# Nanobody design against a Brucella cytisi DUF736 domain-containing protein

Target sequence: MAIIGSFSTNGNLISGAVRTLTVSMKARLLPIERTSRGAPDFRVMAGMAEVGAAWSSISNDGEHYISVKLDDPSFNAPINAALWPSETEGDYDLVWNRTKRDT

Starting nanobody: QVQLVQSGGGLVQAGGSLRLSCAASVRGLNIIRFGWYRQAPGKQRELVADIISSGSASYADSGKGRFTISRDNAKNTVYLQMNRLKPEDTAVYYCHAFAIGPYIGAAWGQGTQVTVSS

The two are predicted to dock like this:
């Protein structure tokens, strides 16, 4: 797993940065009112570009996290990650995991 | 941060009604979404209904047309009105809240048993 970003809350806004070998952007998670069960809880914005979506999610163990999908025409593939609390209240790490494969 | 206290469960005959309540205590956070979940013995916890701050609600198929979620934003309280109850609705019901402010808060209620006898 890898930390590919750092975010924090300010009021109702969650903002931060995403940094990989090919992606370097400031981003904001904007809360949105969803119209269906599967709709995201947040729109992910980089400037004026919508680069993804995020969901408040509950793990099988009952733990709460924010699932993030980054997808933009400039990306070769969608980036799936999760926001987890860091050591400072109000700060979050964007964590990416390589998908396990059967051997 | 977010604390949820549930009430309103119990034993009811099939075809009857129950109203569940869940009161939230928050400090410095704004509750964006409440949800009701249930877990029957030997099954996974499943979403029943949720409601956002505007009052827009969505429902799982299992309770659609029989269950109504509502919220009172002034009291930070969410309700689940359950009508025409069936034995299959027997489960422990949990409320959940998601809140944002200076940080992200989430919590589960303690759970309340709903038992529907035939």
């Amino acid at each position: 797993m890898a930390i590919i970003g750092s975010f924090s809350t300010n009021g109702n806004l969650i903002s931060g940065a995403v940094r990989t070998l090919t992606v370097s952007m400031k981003a904001r998670l904007l809360p949105i009112e969803r119209t269906s069960r599967g709709a995201p809880d947040f729109r992910v914005m980089a400037g004026m570009a919508e680069v993804g979506a995020a969901w408040s999610s509950i793990s099988n163990d009952g733990e709460h996290y924010i699932s993030v999908k980054l997808d933009d025409p400039s990306f070769n593939a969608p980036i799936n990650a999760a926001l987890w609390p860091s050591e400072t209240e109000g700060d979050y790490d964007l964590v990416w995991n390589r998908t396990k494969r059967d051997t | 941060q977010v604390q949820l206290v549930q009430s309103g469960g119990g034993l009811v005959q099939a075809g009857g009604s129950l109203r569940l309540s869940c009161a939230a205590s928050v400090r410095g956070l704004n509750i964006i979404r409440f949800g009701w979940y249930r877990q029957a013995p030997g099954k996974q916890r499943e979403l029943v209904a949720d409601i956002i701050s505007s009052g827009s609600a969505s429902y799982a198929d299992s309770g659609k047309g029989r269950f109504t979620i509502s919220r009172d934003n002034a009291k930070n309280t969410v309700y689940l009105q359950m009508n025409r109850l069936k034995p299959e609705d027997t489960a422990v019901y949990y409320c959940h809240a998601f809140a944002i402010g200076p940080y992200i808060g989430a919590a589960w209620g303690q759970g309340t048993q709903v038992t529907v006898s035939s």

The site on this DUF736 protein combines strand residues, including I14, F42, H64, I66 and Y92, with nearby loops, one carrying the charged E33, R34 and R37. At the start, the nanobody's CDR3 lies against the strands, CDR2 meets the charged loop, and R33 of CDR1 forms a salt bridge with target D41.

All structures and outcomes here are computed, not measured in a laboratory. Numbering is sequential along each chain, and residues belong to the nanobody unless marked as the target's.

## Round 1: S54Y/S58N/F98E/Y103N

S54 hydrogen-bonds to target E33, S58 grazes the charged loop, F98 rests on target F42, S56 and H64, and Y103 meets target T9 and E89. Computed binding goes down with these substitutions. The variant cannot be placed reliably, but burying a glutamate beside target F42 is a plausible cost.

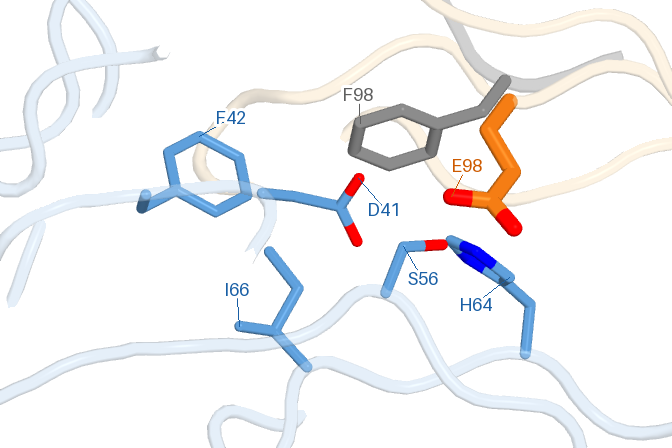
F98E overlaid on the earlier pose, with the old side chain gray, the new one orange, and target residues including F42 and H64 blue. Throughout, dashed lines are the polar contacts of just the one model drawn; the text goes by what most predictions agree on, which may be fewer bonds.

## Round 2: D50N/I100S

D50 forms a salt bridge with target R34, and I100 lies against target N12 and F42. The calculation disfavors the pair. Its geometry is uncertain, though losing both a charge and a hydrophobic side chain may explain the result.

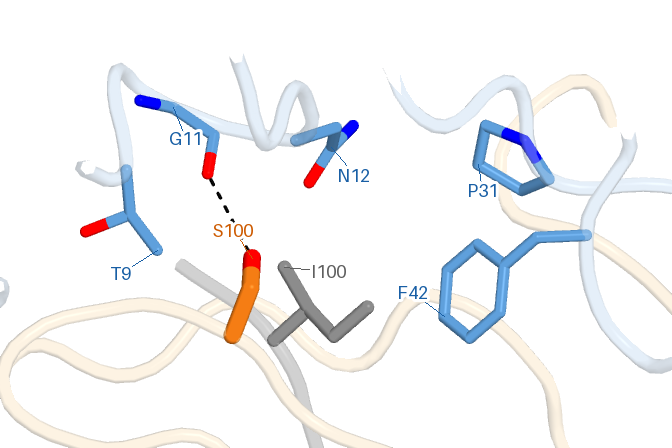
I100S near target N12, P31 and F42.

## Round 3: I32P/S56Y/A99G

I32 only brushes target P31, S56 skims target R34, and A99 has no lasting contact. The variant comes out behind in the prediction. No dependable structure emerges; proline and glycine might alter the CDR backbones.

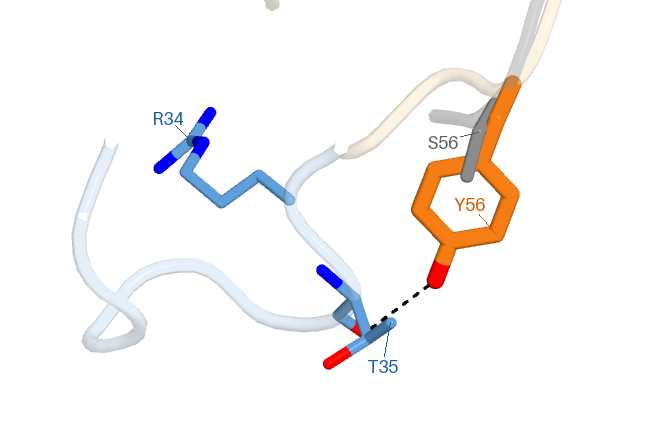
S56Y beside target R34 and T35.

## Round 4: I32L/D50K/G101I/A106L

D50 pairs with target R34 and A106 touches target H64, while I32 and G101 make marginal contact. This is a poorer predicted binder. Its placement is unresolved, but lysine at 50 would probably repel target R34.

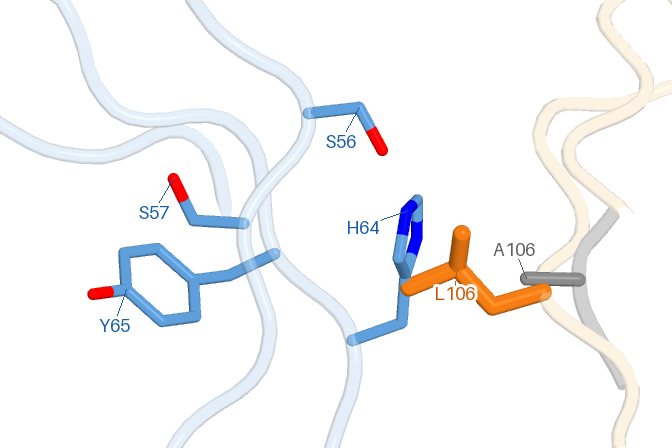
A106L overlaid on the earlier pose near target H64 and Y65.

## Round 5: I52E/I100Y/I104F

I52 contacts target E33, I100 target N12 and F42, and I104 target T9, I14 and Y92. Computed binding is about unchanged, so the start remains the running best. E52 makes a salt bridge with target R34, Y100 hydrogen-bonds to the target backbone from N12 to I14, and F104 reaches target H64 and I66. F98 leaves target F42, which may offset these gains.

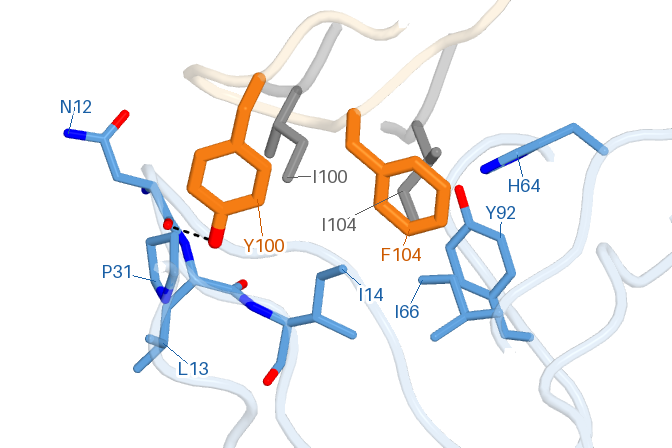
I104F and I100Y among target N12, I14, H64 and Y92.

## Round 6: S54D/A106P

S54 hydrogen-bonds to target E33, and A106 sits against target H64. The substitutions are predicted to destabilize the complex. Without a reliable model, repulsion between aspartate and target E33 is one possible cause, and proline strain in CDR3 another.

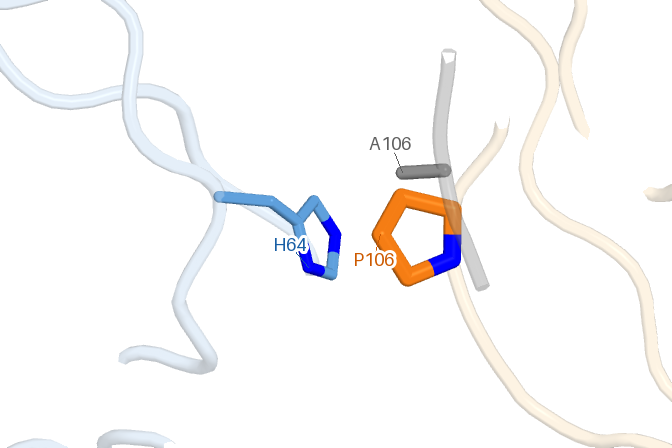
A106P beside target H64.

## Round 7: S58A/F98L/G105A

S58 lightly touches target R34 and R37, F98 covers target F42, S56 and H64, and G105 has no stable partner. Computed binding goes up sharply, making this the running best.

A58 now rests against target E33, and I52 gains target P31 and I32. L98 keeps target F42 and S56, while A105 still has no regular contact. A smaller hydrophobe at 98 and a methyl at 58 may let the surfaces settle together, though no substitution is tested alone.

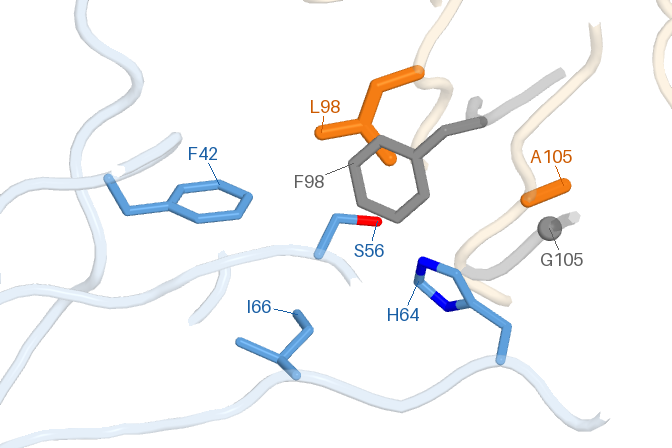
F98L and G105A with target F42, S56, H64 and I66.

## Round 8: D50N/L98G/I100V/G101A

D50 holds target E33 and R34, L98 meets target F42 and S56, and I100 and G101 both engage target T9. The variant falls far behind in the prediction. Its contacts are unknown, but removing the leucine side chain probably leaves a gap over target F42.

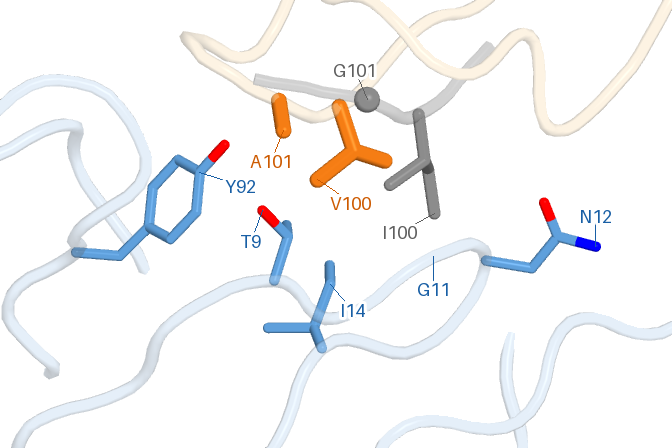
I100V and G101A near target T9, N12 and I14.

## Round 9: I32F/S56G/A58S

I32 fits among target N12, P31 and F42, while S56 and A58 contact target E33. The calculation strongly disfavors this set. With no trustworthy pose, crowding by phenylalanine and the return to a polar residue at 58 are only possible explanations.

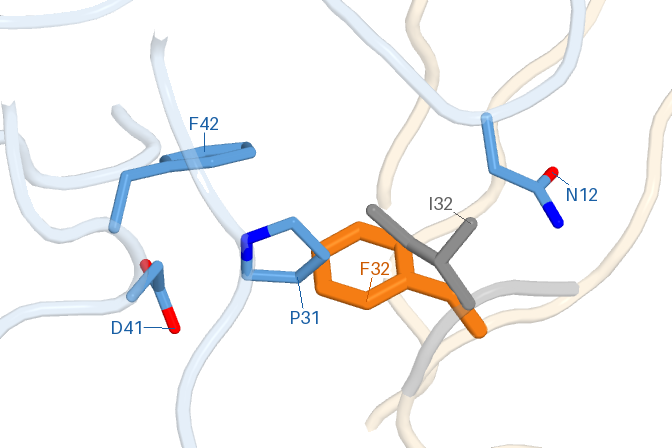
I32F among target N12, P31, D41 and F42.

## Round 10: I32V/I104L

I32 touches target N12, P31 and F42, and I104 lies against target T9, I14, H64 and Y92. The pair comes out ahead in the prediction and is carried forward.

V32 retains target N12 and P31. L104 shifts onto target H64, Y65, I66 and Y92. Leucine branches farther from the backbone than isoleucine and may fit this largely aromatic patch better, although valine could share the credit.

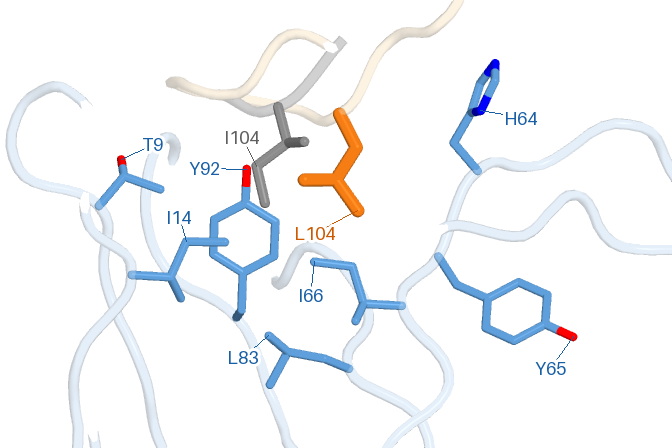
I104L with target H64, Y65, I66 and Y92.

## Round 11: G28T/S56G

G28 has no persistent contact, and S56 hydrogen-bonds to target E33. Computed binding stays about level, and the running best stands. T28 finds no partner and G56 loses the hydrogen bond, suggesting that this bond contributes little.

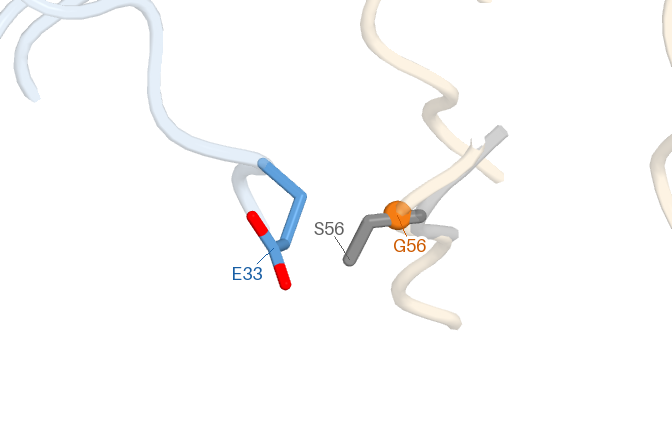
S56G beside target E33.

## Round 12: A58G/L104F

A58 leans on target E33, and L104 occupies the patch around target I66. Computed binding goes down. F104 additionally reaches target I14 and L83, but G58 only skims the charged loop and I52 loses target E33. Looser CDR2 packing may outweigh the ring's wider reach.

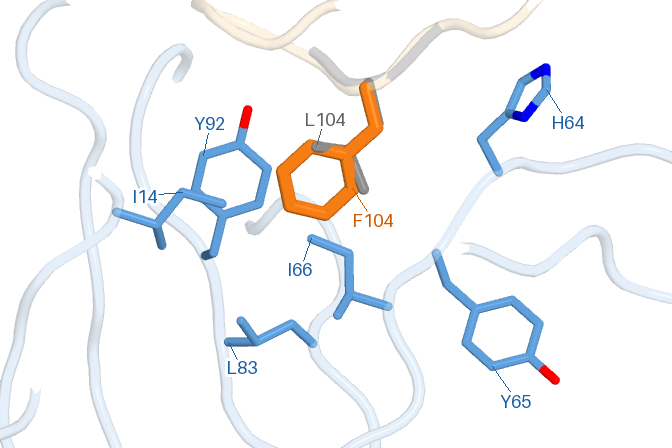
L104F among target I14, I66, L83 and Y92.

## Round 13: S56G/G101A/Y103K/A106S

S56 hydrogen-bonds to target E33, and the G101 backbone to target T9 and Y92. Y103 and A106 just brush target Y92 and H64, respectively. The calculation favors the variant, which becomes the running best.

K103 lies against target E89, where its positive charge may help, although no salt bridge appears. G56, A101 and S106 make only light contact. Elsewhere, I100 gains a backbone hydrogen bond to target T9 and N30 bonds to target N12, so the benefit could be partly indirect.

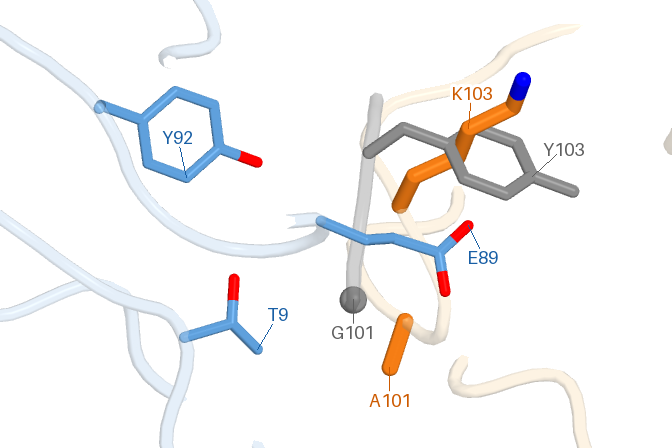
G101A and Y103K with target T9, E89 and Y92.

## Round 14: D50E/I100Y/P102R/L104S

D50 pairs with target R34, I100 lines target T9 and N12 to I14, P102 grazes target E89 and G90, and L104 fills the aromatic patch. This is a much poorer predicted binder. No pose is convincing, but serine probably cannot replace leucine's nonpolar packing.

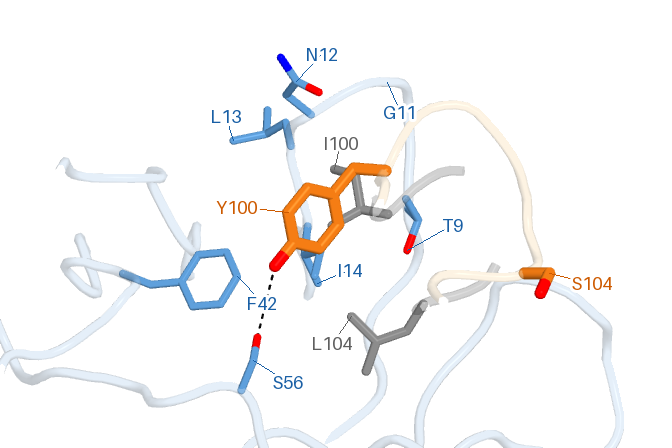
I100Y and L104S near target T9, N12, I14 and F42.

## Round 15: N30S/A58D

N30 hydrogen-bonds to target G11 and N12, and A58 contacts target E33. Computed binding drops steeply. The arrangement is uncertain; serine may be too short to keep those bonds, and aspartate may repel target E33.

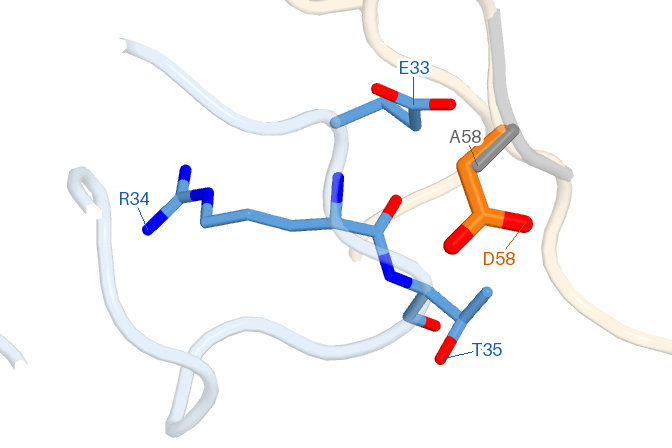
A58D overlaid on the earlier pose beside target E33, R34 and T35.

## Round 16: N30Y/I52V/S53K/L104F

N30 bonds to target G11 and N12, I52 covers target P31 and I32, S53 skims target N12, and L104 sits in the aromatic patch. The set is predicted to destabilize the complex greatly.

Y30 loses the bond to target G11, V52 leaves target P31, and K53 has no steady partner. F104 spreads onto target F42 and S56, but R33 loses its hydrogen bonds to the target backbone. Disturbed CDR1 anchoring may explain the decline.

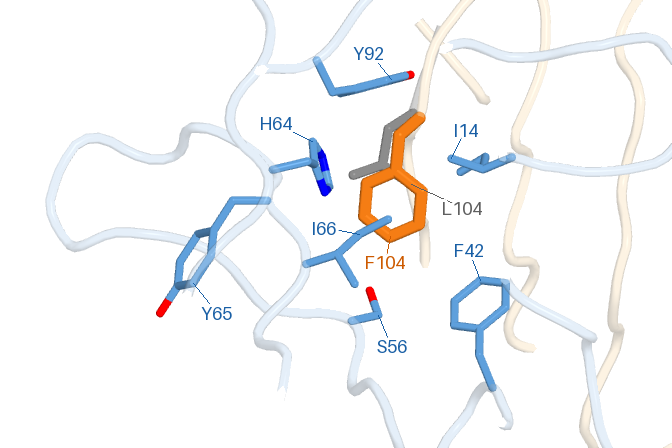
L104F among target F42, S56, H64 and Y92.

## Round 17: V32L/I100E/S106H

V32 touches target P31, I100 runs along target T9 and N12 to I14, and S106 grazes target I58 and H64. The variant is heavily disfavored by the calculation. It has no well-defined pose, but a charge beside target L13 and I14 is likely costly.

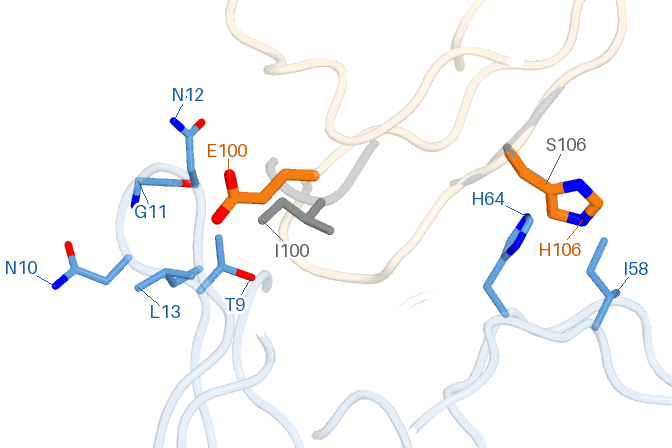
I100E and S106H overlaid on the earlier pose near target T9, L13, I58 and H64.

## Round 18: R33H/I52W/A58Q/L104W

R33 forms a salt bridge with target D41, I52 and A58 line target P31 to E33, and L104 meets the aromatic patch. The variant comes out far behind in the prediction. Its contacts cannot be assigned, though losing the arginine while enlarging closely fitted side chains plausibly disrupts the interface.

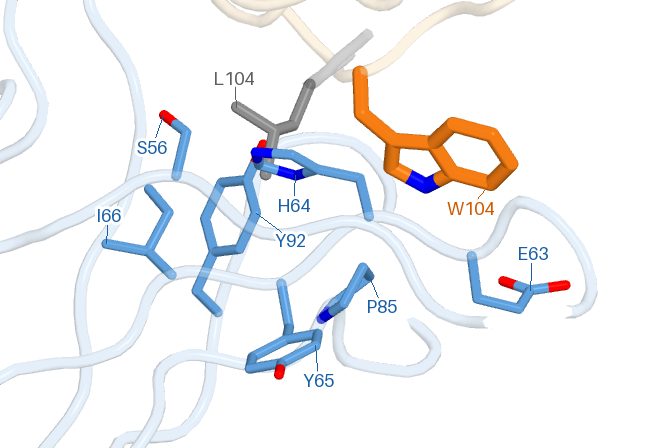
L104W near target H64, Y65, I66 and Y92.

## The resulting design and what the target wants

The best design comes from round 13 and is a far better predicted binder than the start. It carries I32V/S56G/S58A/F98L/G101A/Y103K/I104L/G105A/A106S.

Final sequence: QVQLVQSGGGLVQAGGSLRLSCAASVRGLNIVRFGWYRQAPGKQRELVADIISSGGAAYADSGKGRFTISRDNAKNTVYLQMNRLKPEDTAVYYCHALAIAPKLASAWGQGTQVTVSS

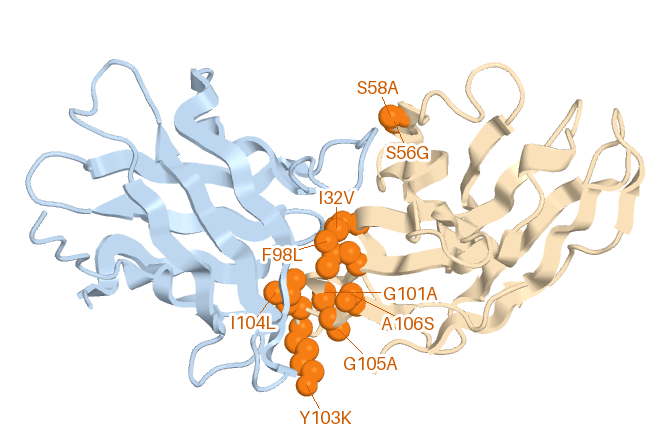
The final complex, with the target pale blue, the nanobody pale orange, and side chains that differ from the start as orange spheres.

The predictions favor medium-sized aliphatic side chains in CDR3: L98 on target F42, I100 along target T9 and N12 to I14, and L104 against target H64, Y65, I66 and Y92. Along target P31 to E33, they favor compact nonpolar contacts from V32, I52 and A58. The polar anchors are N30 with target G11 and N12, R33 with target D41, and D50 with target R34, while K103 may complement target E89.

The calculations disfavor variants that replace N30, R33 or D50, put acids at 54, 58, 98 or 100, or strip the hydrophobic side chain from 98 or 104. Variants with aromatic residues at 100 or 104 bring no predicted gain, even when contacts spread. Because every round combines substitutions, these preferences for individual positions remain inferences.